# Mutating a minibinder against oxaloacetate tautomerase

## The target and its site

The target was oxaloacetate tautomerase from Strongyloidea, and the sequence used may represent one domain of the protein. Its site comprised a largely hydrophobic helical surface with neighboring strands and loops. The binder was a 67-residue protein with three helices.

Target sequence: MNLNQEVELGIVIGRNAKNVARSEAMSYIGGYTVALDITARDFQDEAKQSGNPWFLAKSFDTSCPISKFIPKEEVEDPHKEEIFCIINGVEKQRSRTDMMIFDVPYLMEFITRFVTLSKGDLLLTGTPAGVCRILPGDSIEFGITNRITSKFVVQ

Starting binder sequence: SEAERAAEAATADRMLDEFVEPMREKGLLTSGLERDYAAIRASSPPTTAMVIRLMQKYGMFARDRQQ

A model of the two together, with the target as the first chain:
């Protein structure tokens, strides 16, 4: 029962995307979310014995708390936002989205060379520093600064 | 099918190689990334989902790349 929280900016795909050029990448985005990606961390050592299922502990189909959808027209630039996570009133994560090593156009171009992304797919962009263990009953507040806040109580 | 699994594995192998090359060029090829890269390569089979999760771990925010 060792679970970690990871706040991430989510990219919602707006139309089917394959072989997308960087210059056209943003036209394929329908909007954004912020998500709390919850991961069972104590599987990593056991997974190494069975051929690396720890990579699979976080699938794209894994359920996670997510914010309401934010239409792309409401966000001028997803790289000019700040994401945060507060647990029981204590700030655990806060980082600007311009700290991403590979920006959204790069991710769209790279991933769609190998995979077709479908309308409605959610691409999580990774989490900043401050990942920590969560326990049942923890009250988590996460979001995008000055834009949206979502609340979740760990079950 | 077996043919679909083989095509997925081949795609994942190419995707993995093409992710690692830019990381090497940026000076971000840490011992942790090399370990996880090798683990994906040794999977039966590797998948594009594994590569995307590797990218999420090592390619998204600067603070996590030193592991």
């Amino acid at each position: 029962m060792n679970l970690n929280q990871e706040v991430e900016l989510g990219i919602v795909i707006g139309r089917n995307a394959k072989n997308v050029a960087r210059s056209e990448a943003m036209s394929y985005i329908g909007g954004y979310t912020v998500a709390l990606d919850i991961t069972a961390r104590d599987f990593q050592d056991e997974a190494k014995q069975s051929g690396n299922p720890w990579f699979l502990a976080k699938s794209f189909d894994t359920s996670c708390p997510i914010s309401k959808f934010i239409p792309k027209e409401e966000v001028e630039d997803p790289h000019k936002e700040e994401i945060f996570c507060i647990i029981n009133g204590v700030e655990k994560q806060r980082s600007r989205t311009d700290m991403m090593i590979f920006d959204v156009p790069y991710l769209m171009e790279f991933i769609t060379r190998f995979v077709t992304l479908s309308k409605g797919d959610l691409l999580l962009t990774g989490t900043p520093a401050g990942v920590c263990r969560i326990l049942p009953g923890d009250s988590i507040e996460f979001g995008i600064t000055n834009r949206i806040t979502s609340k979740f109580v760990v079950q | 099918s077996e043919a679909e699994r083989a095509a997925e594995a081949a795609t994942a192998d190419r995707m993995l190689d093409e992710f690692v090359e830019p990381m090497r060029e940026k000076g971000l090829l840490t011992s942790g990334l090399e370990r996880d890269y090798a683990a994906i390569r040794a999977s039966s089979p590797p998948t594009t989902a594994m590569v995307i999760r590797l990218m999420q771990k090592y390619g998204m925010f600067a603070r996590d790349r030193q592991q």

All structures and binding outcomes here came from computational prediction, and none was measured experimentally. Each design added mutations to the working design, the best binder so far, and was compared with it. Mutated residues always belong to the binder, and the residues they touch belong to the target.

## Helix 3, its following loop and the neighboring helices

Design 1 combined Glu8Leu and Phe61Arg. Glu8, in helix 1, had no consistent partner, while Phe61, in the loop after helix 3, lay against Met99, Met100 and Gly126 to Pro128. Predicted binding was essentially unchanged, and the starting binder remained the working design. Leu8 also found no partner. In a shifted pose, Arg61 touched Ile101 and formed a backbone hydrogen bond with Met99, perhaps compensating for the lost aromatic packing.

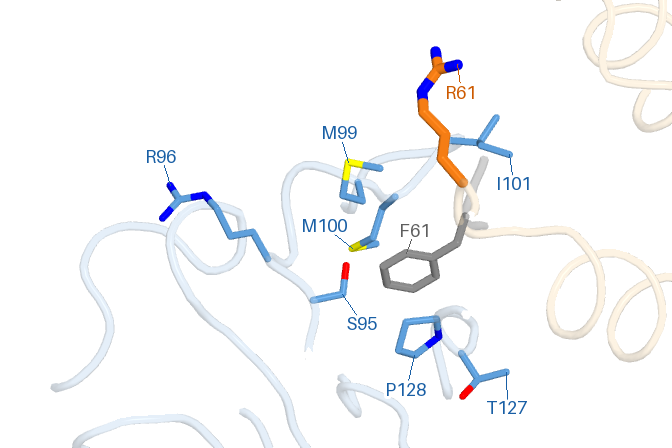
Phe61Arg near target Met99, Met100 and Ile101, with the old side chain gray, the new one orange and target residues blue. These views use one predicted model apiece and draw its polar contacts as dashes; some don't hold up in repeat predictions, and the text doesn't count them.

Design 2 made two conservative mutations, Glu18Asp and Arg53Lys. Glu18, in helix 1, lay on Phe110 and Phe114 and formed a salt bridge with Arg113. Arg53, in helix 3, touched Phe55 and the similarly charged Lys58. The pair brought neither a predicted gain nor a loss and was set aside. Asp18 preserved the glutamate's contacts and Lys53 paired with Asp37, so retaining both charges apparently sufficed.

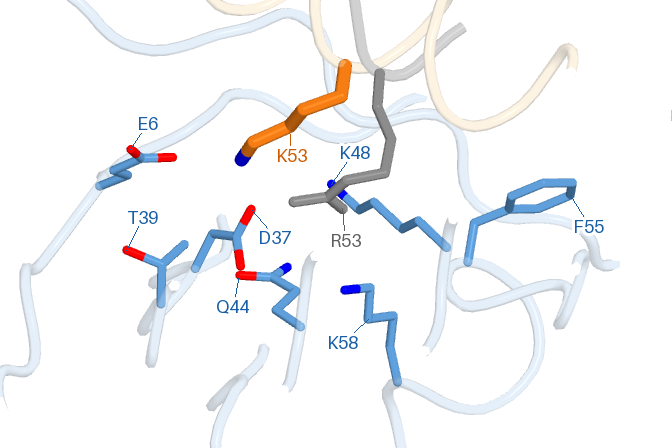
Arg53Lys with target Asp37, Phe55 and Lys58.

In design 3, Gln56Met replaced a helix 3 residue that hydrogen-bonded to the Leu124 backbone, and Arg63Lys replaced a loop residue resting on Ala129. This was a poorer predicted binder and was dropped. The pose shifted, with Met56 against Leu123 and Leu124, and Lys63 against Met99. Methionine cannot donate a side-chain hydrogen bond, which may have left the target backbone unsatisfied, although Lys63 could also have contributed.

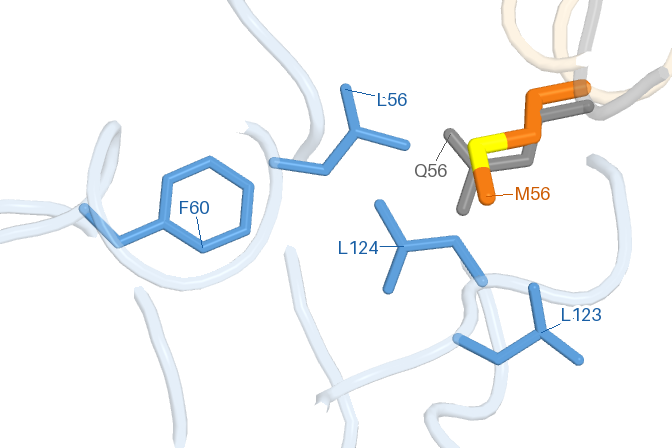
Gln56Met beside target Leu123 and Leu124.

Design 4 introduced Ile52Phe in helix 3 and Ala62Trp in the loop. Ile52 had only grazed Ile111 and Leu123, as had Ala62 with Met99 and Ile101. A large predicted loss ruled the pair out. Phe52 reached Pro53, Ile111 and Val115, while Trp62 entered a pocket lined by Ile83, Ser95 to Thr97, Met99, Met100 and Gly126 to Pro128. However, the binder moved, and its Met15 and Phe19 left Ile111 and Phe110, respectively. Accommodating the new rings may have compromised helix 1.

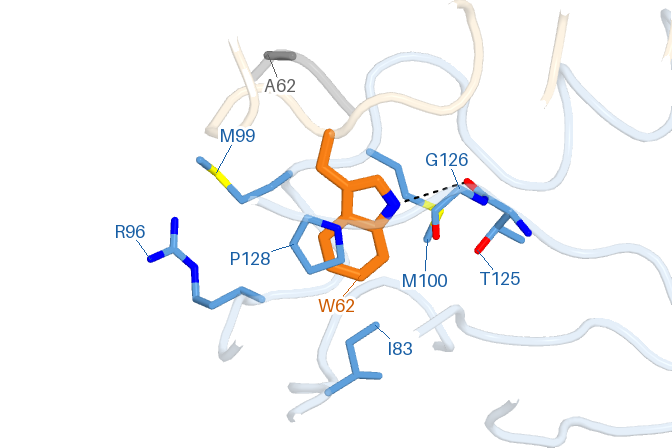
Ala62Trp among target Ile83, Arg96, Met100, Gly126 and Pro128.

## The aromatic surfaces and the loop-lined pocket

Design 5 carried Met15Leu and Ile40Tyr. Met15, in helix 1, nestled among Phe110, Ile111 and Phe114, and Ile40, in helix 2, touched Phe55. The result was a much poorer predicted binder, which was discarded. No reliable pose emerged, so contacts could not explain the loss. Branched leucine might fit the aromatic patch less well than flexible methionine, or tyrosine might be too bulky.

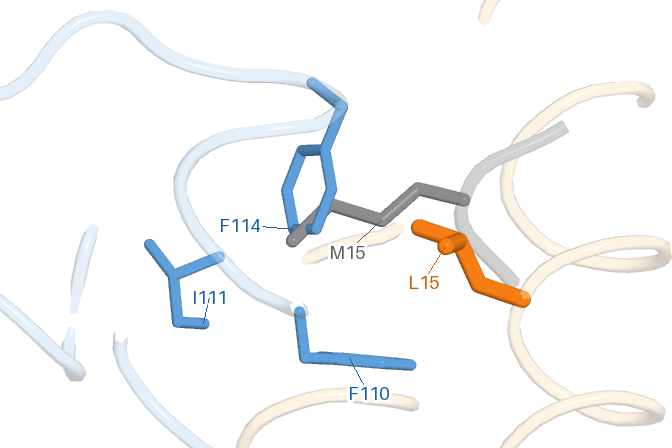
Met15Leu with target Phe110, Ile111 and Phe114.

Design 6 paired Ile40Leu with Arg53Lys, altering two residues that touched Phe55, the arginine also lying near Lys58. Predicted binding held steady, and neither mutation was kept. Leu40 moved to Phe43, while Lys53 formed a salt bridge with Asp37 and touched Phe43, Glu46 and Trp54. This region seemed to let similar side chains exchange partners at little cost.

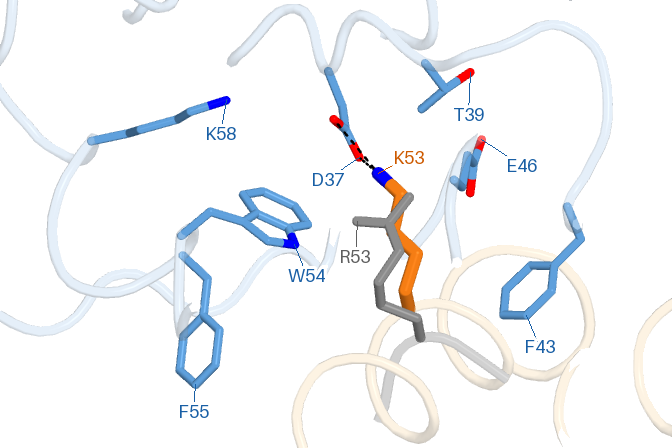
Arg53Lys among target Asp37, Phe43, Glu46 and Trp54.

Design 7 joined Ile52Ser, at the light contact with Ile111 and Leu123, to Phe61Trp, at the ring lying on Met99, Met100 and Gly126 to Pro128. It gave a predicted loss and was not retained. Ser52 touched Leu56, and Trp61 filled the pocket, hydrogen-bonding to the Thr125 and Gly126 backbone. As in design 4, the pose shifted and helix 1 lost contacts with Phe110 and Ile111. That displacement, or the removal of hydrophobic bulk at position 52, may have outweighed the filled pocket.

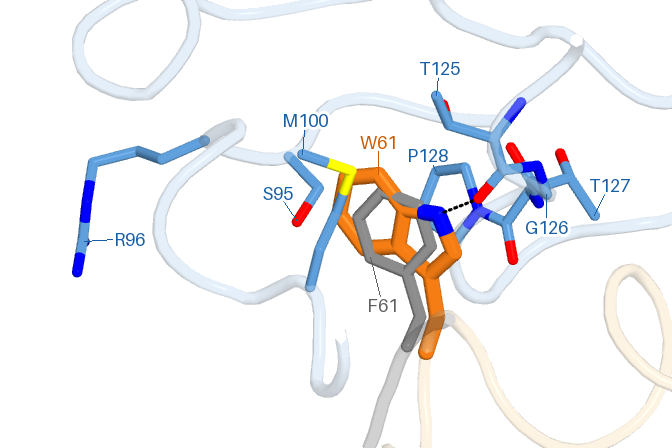
Phe61Trp near target Arg96, Met100, Thr125 and Gly126.

Design 8 combined Met60Trp with Phe61Arg. Met60 had touched Leu107, Thr125 and Gly126 and made a backbone hydrogen bond with Ile101, while Phe61 lay at the pocket. This was a better predicted binder and became the working design. Trp60 packed against Ile83, Ser95, Thr97, Met99, Met100 and Gly126 to Pro128, and hydrogen-bonded to the Thr125 and Gly126 backbone. Arg61 again bonded to the Met99 backbone.

Although the pose shifted, helix 1 kept its hold on Phe110 and Ile111. Since Phe61Arg had brought no gain in design 1, tryptophan was the likelier source, perhaps helped by arginine vacating the pocket. Position 60 apparently delivered the ring without straining the helical contacts.

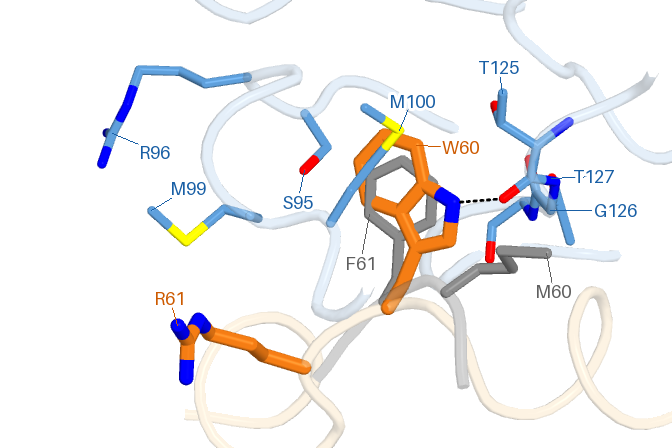
Met60Trp and Phe61Arg with target Ser95, Met99, Met100, Thr125 and Gly126.

## The faces around target Phe110 and Trp54

In design 9, Glu18Ala replaced the partner of Arg113, and Met55His replaced a helix 3 residue packed against Phe110 and Ile111. The predicted loss was large, and both were abandoned. Ala18 still touched Phe110 and Phe114 but could form no salt bridge, while His55 turned to Phe102 and Leu107. Losing the charge that aspartate had preserved, or placing a polar ring on a hydrophobic surface, could each have been costly.

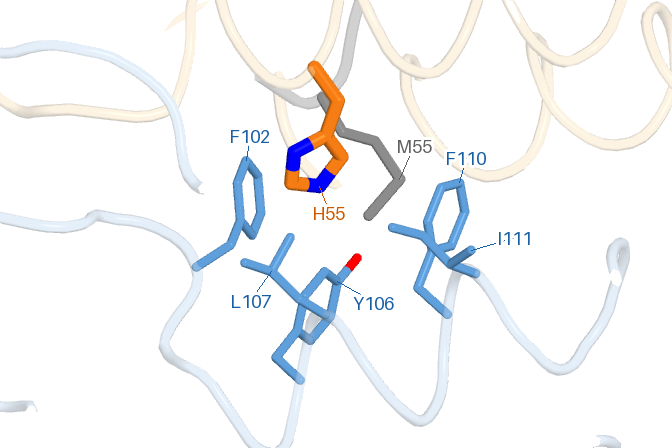
Met55His among target Phe102, Leu107, Phe110 and Ile111.

Design 10 introduced Pro22Asp in helix 1 and Ala62Gln in the loop, where neither residue had a persistent contact. A predicted gain made this the new working design. Asp22 hydrogen-bonded to Tyr106, and Gln62 lay on Ala129 and bonded to its backbone. Elsewhere, binder Leu54 met target Trp54, and binder Arg53 no longer sat close to Lys58. Both mutations plausibly satisfied polar groups at the rim, and removing proline may have steadied the helix, but their contributions were not separated.

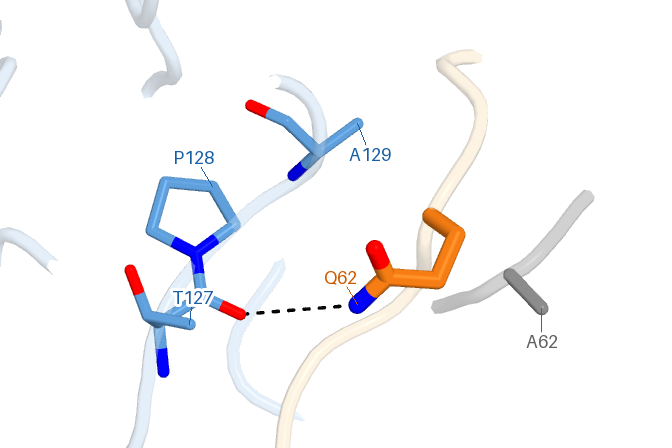
Ala62Gln beside target Thr127, Pro128 and Ala129.

Design 11 applied Asp36Ile in helix 2 and Arg53Phe in helix 3. Both original residues now lay on Trp54, and Asp36 also hydrogen-bonded to it. This proved a far poorer predicted binder and was rejected. Ile36 only brushed Lys48 and Gly51, and Phe53 settled on Phe55. Added hydrophobicity apparently could not replace the contacts with Trp54, whose indole NH suits an acceptor such as aspartate.

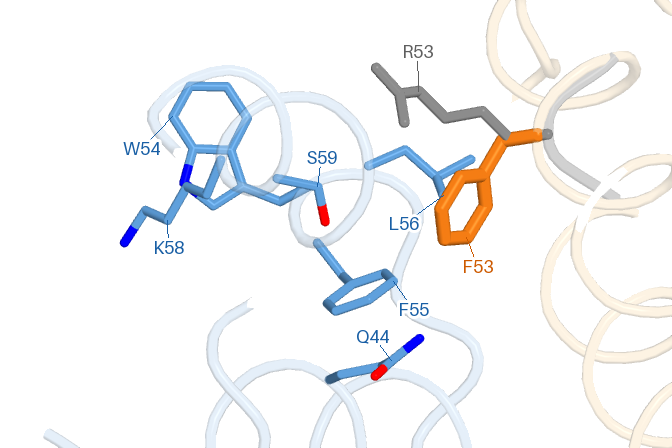
Arg53Phe near target Trp54, Phe55 and Lys58.

Design 12 combined Met15Leu, at the Phe110, Ile111 and Phe114 patch, with Trp60Thr, at the pocket. A large predicted loss left the working design in place. The pose shifted, Leu15 touched Arg113 and Phe114, and Thr60 merely skimmed Leu107 and Leu124 to Thr127. Threonine was probably too small to fill the pocket. Leu15 was also suspect, since both designs containing it had suffered large predicted losses, though it was never tested alone.

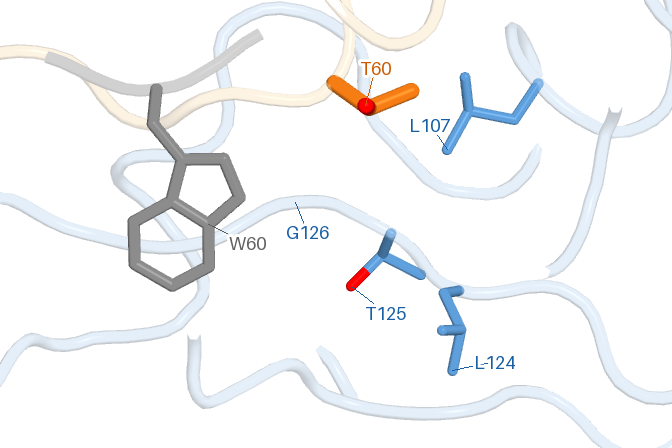
Trp60Thr near target Leu107, Leu124, Thr125 and Gly126, with the old binder laid onto the new pose.

## The rim and the loop backbone

Design 13 carried Asp22Glu, lengthening the partner of Tyr106, and Ser43Asn, at a loop residue touching Pro53. Predicted binding was about level, so neither was adopted. Glu22 kept the hydrogen bond, reached Phe110 and formed a salt bridge with Arg113, while Asn43 bonded to the Gly51 backbone. The extra polar contacts may have added little because water competes for such groups at an interface edge.

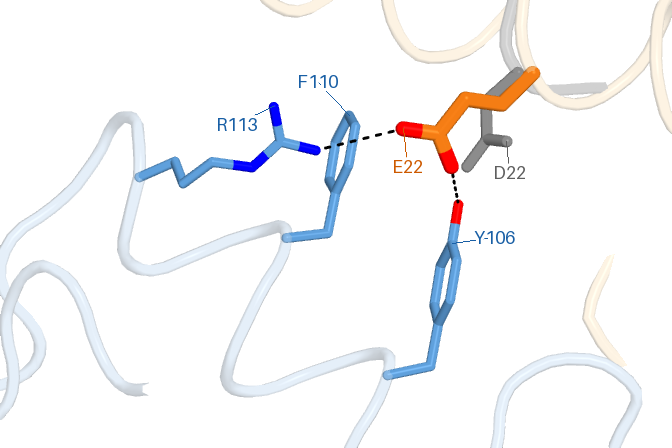
Asp22Glu with target Tyr106, Phe110 and Arg113.

In design 14, Asp36His altered the hydrogen-bond partner of Trp54, and Gly59Phe altered a loop residue whose backbone bonded to Ile101. The pair was discarded after a large predicted loss. His36 left Trp54 and scarcely reached Lys48. Phe59 retained the backbone bond, added another to Phe102, and packed against Phe102, Leu107 and Thr125, but binder Gln62 lost its bond to Ala129. Losing Asp36 may again have mattered, as may restricting a flexible glycine next to binder Trp60.

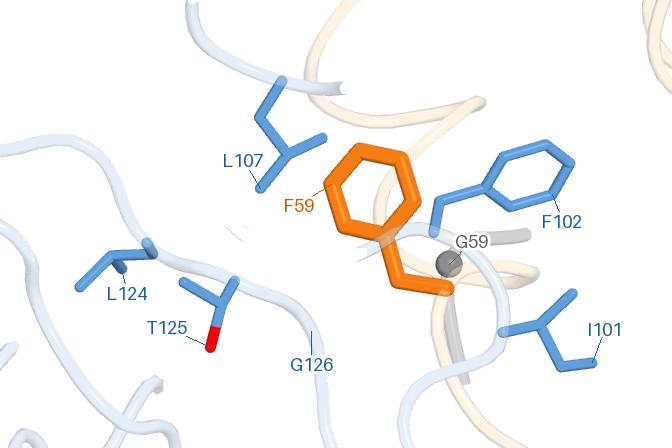
Gly59Phe among target Ile101, Phe102, Leu107 and Thr125.

Design 15 paired Arg14His in helix 1 with Leu54Gln in helix 3. Arg14 had marginal contact with Phe114, and Leu54 rested on target Trp54. The outcome was a much poorer predicted binder, and the working design stood. His14 packed against Phe114, whereas Gln54 hardly met the tryptophan. A polar amide probably covered that ring less well than leucine, although such modest contact changes did not fully explain the loss.

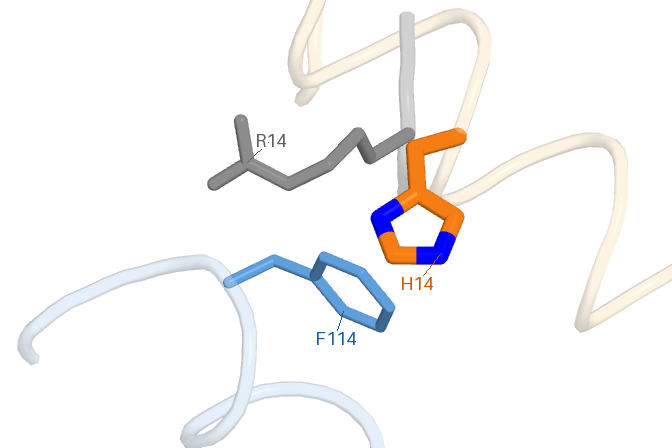
Arg14His beside target Phe114.

Design 16 introduced Ala39Met, at a helix 2 residue that grazed Pro53, and Asp64Gln, at a loop residue without a regular partner. There was no appreciable predicted change, and neither was carried forward. Met39 only brushed Ala47 and Lys48, and Gln64 remained unengaged. Both positions were probably too peripheral for these substitutions to matter.

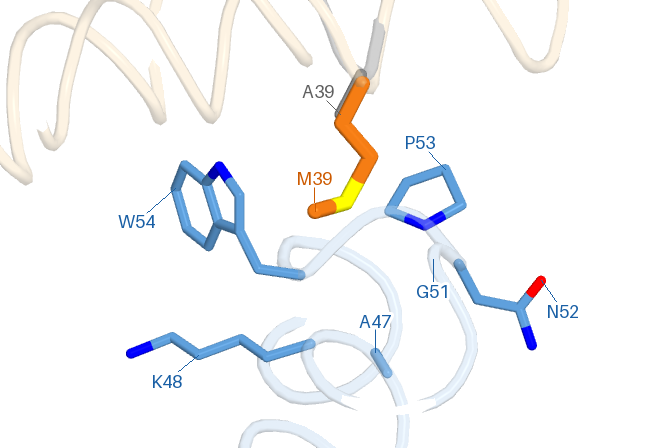
Ala39Met near target Ala47, Lys48 and Pro53.

Design 17 combined Ser43Thr and Arg53Lys, at residues touching Pro53 and Trp54, respectively. It was a comparable predicted binder and did not displace the working design. Thr43 stayed on Pro53, while Lys53 made only slight contact with Asp37 and Trp54. As in designs 2 and 6, lysine seemed an adequate substitute, suggesting that the exact contacts of position 53 were not critical.

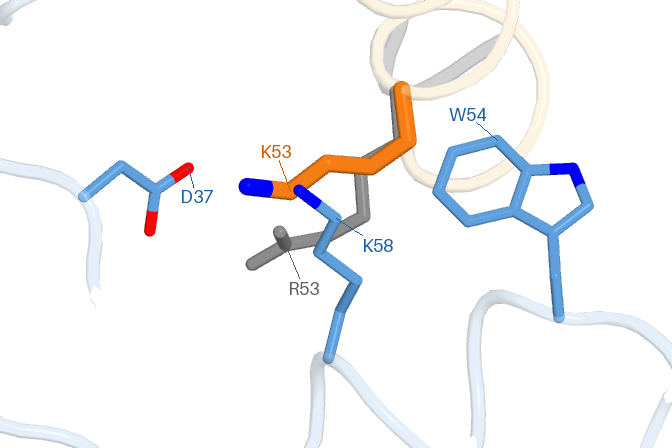
Arg53Lys with target Asp37, Trp54 and Lys58.

## What the target wanted from a binder

The best overall was design 10, which carried Pro22Asp, Met60Trp, Phe61Arg and Ala62Gln. It was a far better predicted binder than the starting sequence, and its interface was modelled with confidence.

Final binder sequence: SEAERAAEAATADRMLDEFVEDMREKGLLTSGLERDYAAIRASSPPTTAMVIRLMQKYGWRQRDRQQ

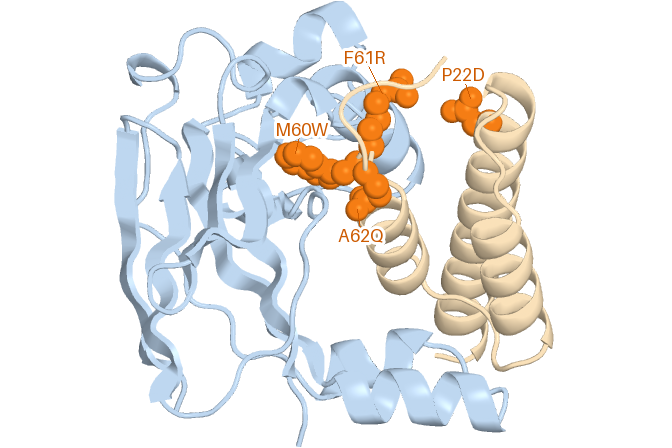
The final complex, with the target pale blue, the binder pale orange and side chains that differ from the start as orange spheres.

Because mutations came in pairs, preferences at single positions remained inferences. The predictions favored tryptophan at binder position 60, filling the pocket between target Ile83, Met100 and Gly126 while hydrogen-bonding to its backbone. Around it they favored Gly59, Arg61 and Gln62, each bonded to the target backbone, along with Gln56 in helix 3.

On the target's Phe102, Phe110, Ile111 and Phe114, the predictions favored hydrophobic packing from binder Met15, Phe19 and Met55. Acidic residues of either length suited position 18, opposite Arg113, and position 22, opposite Tyr106. Target Trp54 was best served by binder Asp36 as a hydrogen-bond acceptor and Leu54 as hydrophobic cover, with arginine or lysine at position 53.

The predictions argued against tryptophan at 61 or 62, a small residue at 60, leucine at 15, polar replacements at 54 or 55, and removal of the acids at 18 or 36. Above all, they disfavored adding contacts in one region at the expense of the established packing and hydrogen bonds in another.